# Editing a nanobody against human PHLDB1

The starting design was a nanobody with no reliably modelled position on its target, human pleckstrin homology-like domain family B member 1 (PHLDB1). All structures and binding effects described here were computed rather than measured.

Target sequence: SKVCRGYLVKMGGKIKSWKKRWFVFDRLKRTLSYYVDKHETKLKGVIYFQAIEEVYYDHLRSAAKKRFFRFTMVTESPNPALTFCVKTHDRLYYMVAPSAEAMRIWMDVIVTGAE

Starting nanobody: EVQLVESGGGLVQPGGSLRLSCAASGFTFDDYYMSWVRQAPGKGLEWIGRIYSGGSTSYNPSLKSLVTISRDNSKNTLYLQMNSLRAEDTATYYCARELYLKRTDSSGKTTYYMDVWGQGTTVTVSS

Predicted starting complex, target first:
Amino acid sequence: SKVCRGYLVKMGGKIKSWKKRWFVFDRLKRTLSYYVDKHETKLKGVIYFQAIEEVYYDHLRSAAKKRFFRFTMVTESPNPALTFCVKTHDRLYYMVAPSAEAMRIWMDVIVTGAE
Amino acid sequence: EVQLVESGGGLVQPGGSLRLSCAASGFTFDDYYMSWVRQAPGKGLEWIGRIYSGGSTSYNPSLKSLVTISRDNSKNTLYLQMNSLRAEDTATYYCARELYLKRTDSSGKTTYYMDVWGQGTTVTVSS
């Protein structure tokens, strides 16, 4: 679809806590924007499609990795099974979907948008 | 154990249609992108298309008019519908599970990886 809207819970950028945000995927504008709430009056951030390097399910990526680095503790996701990640040039976004179906839809629109 | 098993191949006349199936087991099918790939006798691998975990599809432009990919997550099954078949569509058809690793570099190049393959099912288009 051309536009996808909905609430996702994301890890904050500056203050590392889980925050509910209203996300708007727009294929024509080539952006994934997020707002304080569904009224879309206070923009909190924009992820441009061209900045997206990787999109993945958190649990599949984490289970496969070997750890050789000093580990920086990130606040554990309130629902790890419903967490997916979007990596950009300068940030790793962690998002928690309200359901497995919602997670698959968000992953699909983001990946196809960033192609 | 992760397993993919293709079926539905066989002999079909030119202009005919065929639906292939791929039964998946040993993993959470719903979470993975799945692809179809074919190999004609004496030729290299040719990517047919991909179906994403939410059900959208992407196709090889040269084959887009021939094929439709679908999935039934309740049955852990991937499908390839082929229509208006020609002799050059004779090939072994494989389903493959993709790793969820999309990489877009500064040149815009995107790469996907296939980590589990089925044994293939053979389609012969001949009168």
């Amino acid at each position: 679809s051309k536009v996808c809207r909905g609430y996702l819970v994301k890890m904050g950028g500056k203050i590392k806590s889980w925050k509910k945000r209203w996300f708007v995927f727009d294929r024509l504008k080539r952006t994934l924007s997020y707002y304080v709430d569904k009224h879309e009056t206070k923009l909190k951030g924009v992820i441009y499609f061209q900045a997206i390097e990787e999109v993945y399910y958190d649990h599949l990526r984490s289970a496969a990795k070997k750890r050789f680095f000093r580990f920086t503790m990130v606040t554990e996701s309130p629902n790890p099974a419903l967490t997916f990640c979007v990596k950009t040039h300068d940030r790793l976004y962690y998002m928690v979907a309200p359901s497995a179906e919602a997670m698959r839809i968000w992953m699909d629109v983001i990946v196809t948008g960033a192609e | 154990e992760v397993q993919l098993v293709e079926s539905g191949g066989g002999l079909v006349q030119p202009g005919g249609s065929l639906r292939l199936s791929c039964a998946a087991s040993g993993f959470t099918f719903d979470d993975y992108y799945m692809s179809w790939v074919r190999q004609a006798p004496g030729k290299g691998l040719e990517w047919i298309g991909r179906i994403y975990s939410g059900g959208s599809t992407s196709y090889n432009p040269s084959l887009k008019s021939l094929v439709t990919i679908s999935r039934d997550n309740s049955k852990n099954t991937l499908y390839l519908q082929m229509n208006s078949l020609r002799a050059e569509d004779t090939a072994t058809y494989y389903c493959a599970r993709e790793l969820y690793l999309k990489r877009t570099d500064s040149s815009g190049k995107t790469t996907y990886y296939m980590d589990v393959w089925g044994q293939g099912t053979t389609v012969t288009v001949s009168s």

Residues are numbered sequentially along each chain, not by an antibody convention. Each mutant was made from the best design so far, called the baseline, and compared with it.

## Leu99Ile/Leu101Phe

The first mutant replaced two leucines in the binder's CDR3 loop, neither with assignable contacts. It gave a slight predicted gain and became the baseline. Its placement remained uncertain, so contacts could not explain the gain.

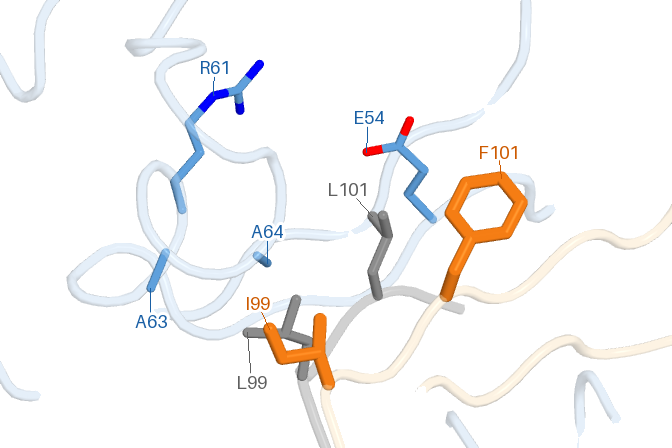
Leu99Ile/Leu101Phe is shown with old side chains in gray, new ones in orange, and target Glu54, Arg61, Ala63 and Ala64 in blue. Each close-up shows one of several predicted models, with close polar atoms joined by dashes; the description keeps to bonds found in a majority of the models.

## Ile99Leu/Tyr100Thr

Binder Ile99 reverted to leucine and the neighboring Tyr100 shrank to threonine, with the partners of both still unknown. The mutant was predicted to bind worse and was dropped. No dependable pose emerged to suggest why.

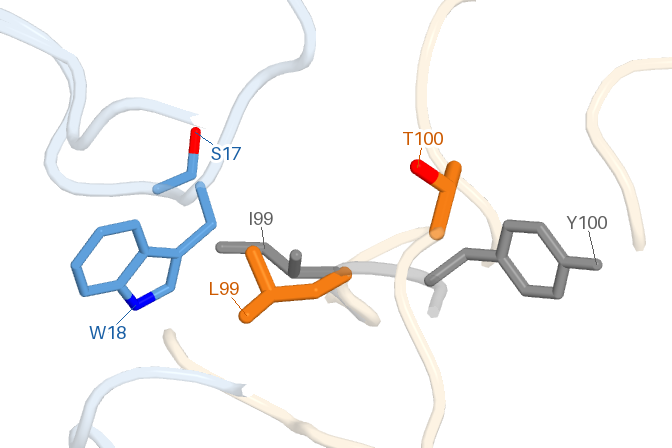
Ile99Leu/Tyr100Thr appears with target Ser17 and Trp18, the old binder overlaid on the new pose.

## Ile99Trp

Binder Ile99, still without defined contacts, was changed alone to tryptophan. The calculation favored this edit, and it was carried forward. The nanobody now had a defined pose, with Trp99 against target Tyr56, Leu60, Arg61 and Ala64. The broad indole ring probably covered this patch of strand and helix better than isoleucine could.

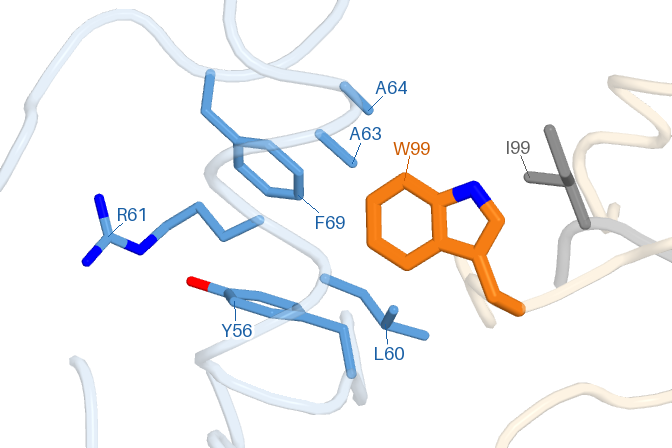
Ile99Trp is shown among target Tyr56, Leu60, Arg61 and Ala64.

## Trp99Leu/Asp105Ser/Ser106Pro

Leucine replaced binder Trp99 on that patch, while CDR3 residues Asp105 and Ser106, which lacked consistent target contacts, became serine and proline. The result was a predicted loss, and the baseline stood. The pose became uncertain again, plausibly through removal of the ring, although proline may also have constrained the loop.

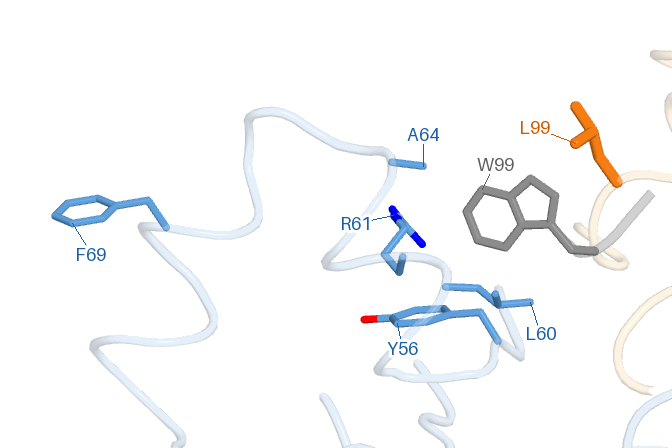
Trp99Leu is drawn with target Tyr56, Leu60, Arg61 and Ala64.

## Trp99Leu/Thr104Tyr

The same replacement of Trp99 was paired with tyrosine at binder Thr104, a CDR3 residue with no persistent partner. This mutant was disfavored by the calculation and set aside. It could not be placed reliably, suggesting that a ring farther along the loop was no substitute for one at 99.

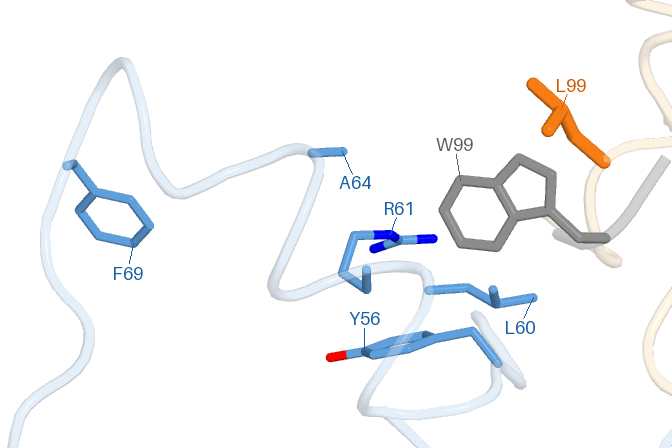
Trp99Leu appears beside target Tyr56, Leu60, Arg61 and Phe69.

## Tyr33Trp/Trp99Leu

Here Trp99Leu accompanied enlargement of binder Tyr33, a CDR1 residue that grazed target Met107 and Val111. The pair was predicted to diminish binding, though with some doubt, and was not kept. Trp33 packed against both residues and hydrogen-bonded to target Asp108, while Leu99 touched only target Tyr57 and Leu60. Reduced coverage at 99 may have outweighed the new contacts.

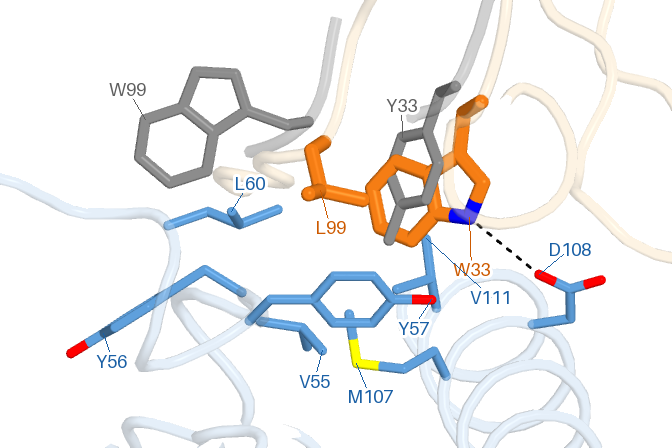
Tyr33Trp/Trp99Leu is shown with target Tyr57, Leu60, Met107, Asp108 and Val111.

## Asp30Glu/Trp99Leu

Binder Asp30 in CDR1, which brushed target Arg104, was lengthened to glutamate alongside Trp99Leu. A large predicted loss followed, leaving the baseline in place. With no trustworthy pose, the size of the loss went unexplained.

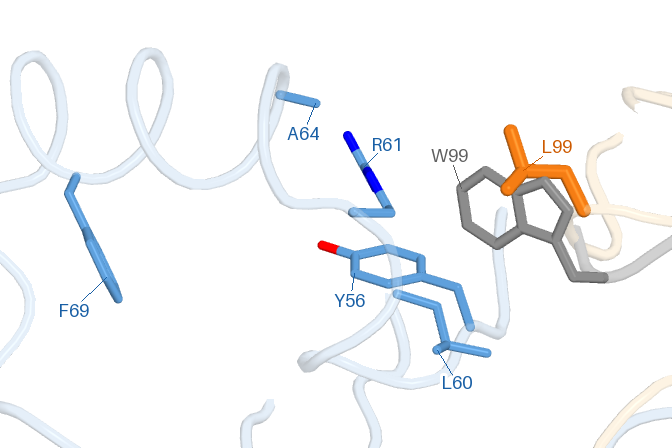
Trp99Leu is pictured with target Tyr56, Leu60, Arg61 and Ala64.

## Trp99Tyr

Binder Trp99, resting on target Tyr56, Leu60, Arg61 and Ala64, was exchanged for a smaller aromatic residue. Predicted binding was about unchanged, and tryptophan stayed. Tyr99 only skimmed target Leu60 and Ala63, while binder Tyr33 settled against target Val111. Aromatic character may be what matters at 99, although these sparse contacts did not fully explain the tolerance.

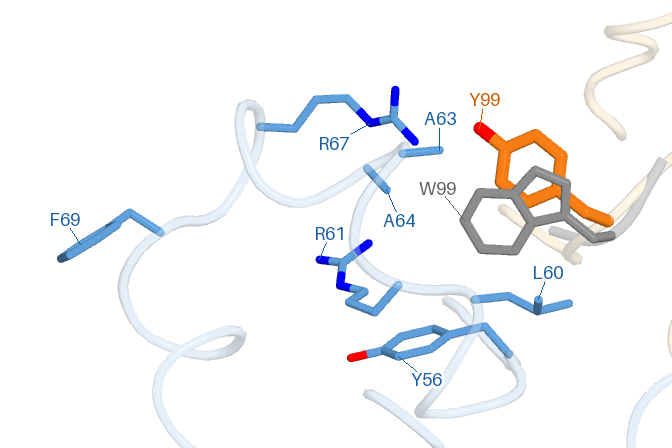
Trp99Tyr is shown among target Tyr56, Leu60, Arg61 and Ala63.

## Asp31Leu/Tyr33Trp

Two CDR1 residues changed together. Binder Asp31 had formed a hydrogen bond to target His59 and a salt bridge with Arg104, while binder Tyr33 lightly touched target Met107 and Val111. The mutant was predicted to bind far better and became the baseline.

Leu31 packed against target Ala100 and Met103. Trp33 lay against target Tyr57, Met107 and Val111 and hydrogen-bonded to Asp108, and both new residues made backbone hydrogen bonds to target Tyr57. Burying the helix's nonpolar face probably repaid the lost salt bridge, though neither edit was tested alone.

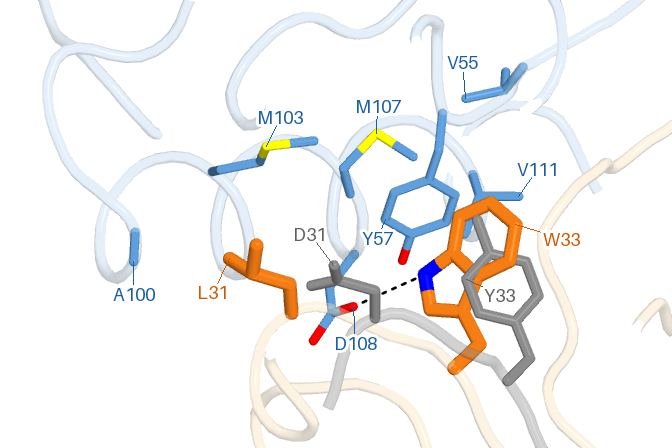
Asp31Leu/Tyr33Trp appears with target Tyr57, Ala100, Met103, Met107, Asp108 and Val111.

## Tyr52His

Histidine replaced binder Tyr52 in CDR2, which lay against target Asp108, Val111 and Thr112 and hydrogen-bonded to Glu115. The calculation disfavored the edit, so tyrosine remained. His52 made only glancing contact with all four, probably because it lacked tyrosine's reach.

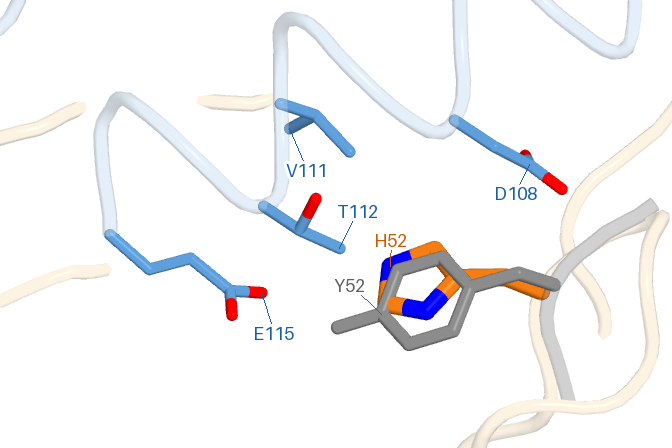
Tyr52His is drawn with target Asp108, Val111, Thr112 and Glu115.

## Ser53Thr/Gly54Arg

Binder Ser53 and Gly54 in CDR2 became threonine and arginine. Both had made backbone hydrogen bonds to target Asp108, and the serine also touched target Arg104. Predicted binding hardly moved, and the baseline was retained. Thr53 added hydrogen bonds to those residues, while Arg54 met target Ile105 and formed a salt bridge with Asp108. The cost of stripping water from polar groups may have cancelled these additions.

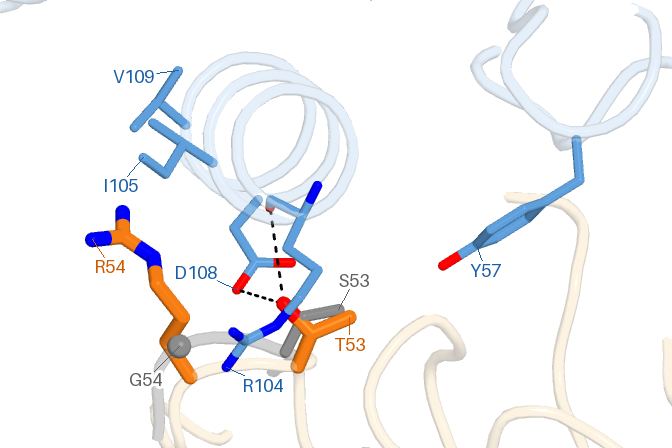
Ser53Thr/Gly54Arg is shown beside target Arg104, Ile105 and Asp108.

## Ser53Thr/Trp99Ile

Ser53Thr was next combined with isoleucine at binder Trp99, which now covered target Tyr56, Leu60 and Arg61 and shared a backbone hydrogen bond with Tyr57. The predicted loss was large, and the mutant was discarded. Ile99 touched target Tyr57 and Leu60 but lacked that bond. Since Thr53 had been tolerated beside Arg54, and the calculation had earlier preferred tryptophan to isoleucine, Trp99Ile was the likelier cause.

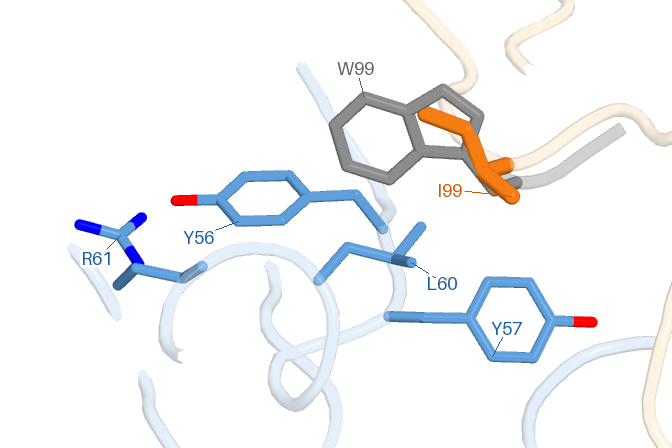
Trp99Ile appears with target Tyr56, Tyr57, Leu60 and Arg61.

## Trp99Ile/Tyr100Lys/Lys102Ile

Two further CDR3 edits accompanied Trp99Ile. Binder Tyr100 had rested on target Glu54 and Tyr56, hydrogen-bonding to the former, and binder Lys102 had grazed target Glu53 and Glu54. The combination was strongly disfavored by the calculation and dropped. Lys100 formed a salt bridge with target Glu54, which Ile102 also touched. Ile99 kept the backbone bond but packed only against target Leu60. Losing two aromatic surfaces probably outweighed the new charge pair.

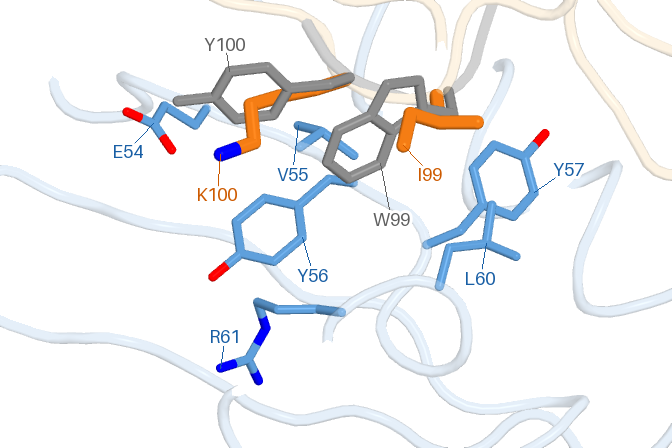
Trp99Ile/Tyr100Lys is drawn with target Glu54, Tyr56, Tyr57, Leu60 and Arg61.

## Tyr100Lys

This mutant isolated the replacement of binder Tyr100, the partner of target Glu54 and Tyr56. It was predicted to diminish binding and was not adopted. Lys100 touched both residues and formed the salt bridge, suggesting that a flat ring suited this strand better than a flexible, charged chain.

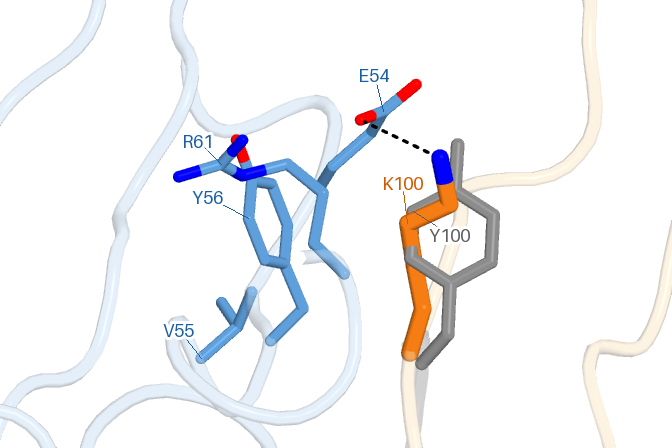
Tyr100Lys is shown with target Glu54, Val55, Tyr56 and Arg61.

## The resulting design and the target's preferences

The best design carried Asp31Leu/Tyr33Trp/Leu99Trp/Leu101Phe. It was predicted to bind far better than the start, with moderate confidence in the modelled interface.

Final nanobody: EVQLVESGGGLVQPGGSLRLSCAASGFTFDLYWMSWVRQAPGKGLEWIGRIYSGGSTSYNPSLKSLVTISRDNSKNTLYLQMNSLRAEDTATYYCAREWYFKRTDSSGKTTYYMDVWGQGTTVTVSS

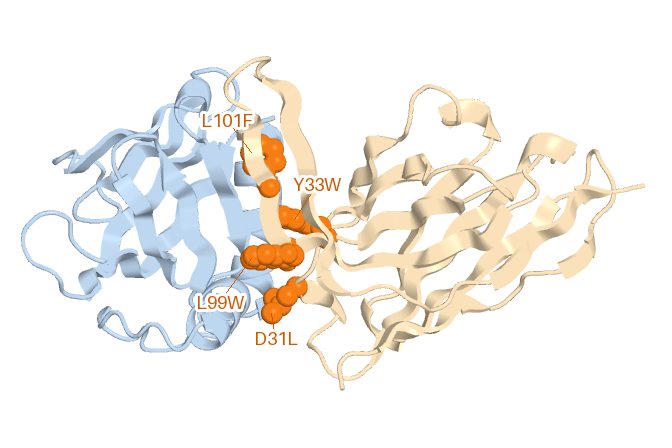
The final complex shows the target in pale blue, the binder in pale orange, and side chains that differ from the start as orange spheres.

The predictions favored an aromatic CDR3 along the target strand from Glu53 to Tyr57. Binder Trp99, Phe101 and Arg103 paired with its backbone, while the rings at 99, 100 and 101 covered nearby side chains. Position 99 did best with tryptophan or tyrosine.

On the target helix, the predictions favored nonpolar bulk from binder Leu31 and Trp33 together, and a tyrosine at 52 long enough to reach target Glu115. Binder Tyr32 and Tyr112 added packing and hydrogen bonds, and the backbone at 53 and 54 engaged target Asp108.

The calculations argued against leucine or isoleucine at binder position 99, lysine at 100 and histidine at 52. Added salt bridges brought no evident predicted benefit and did not make up for lost aromatic packing.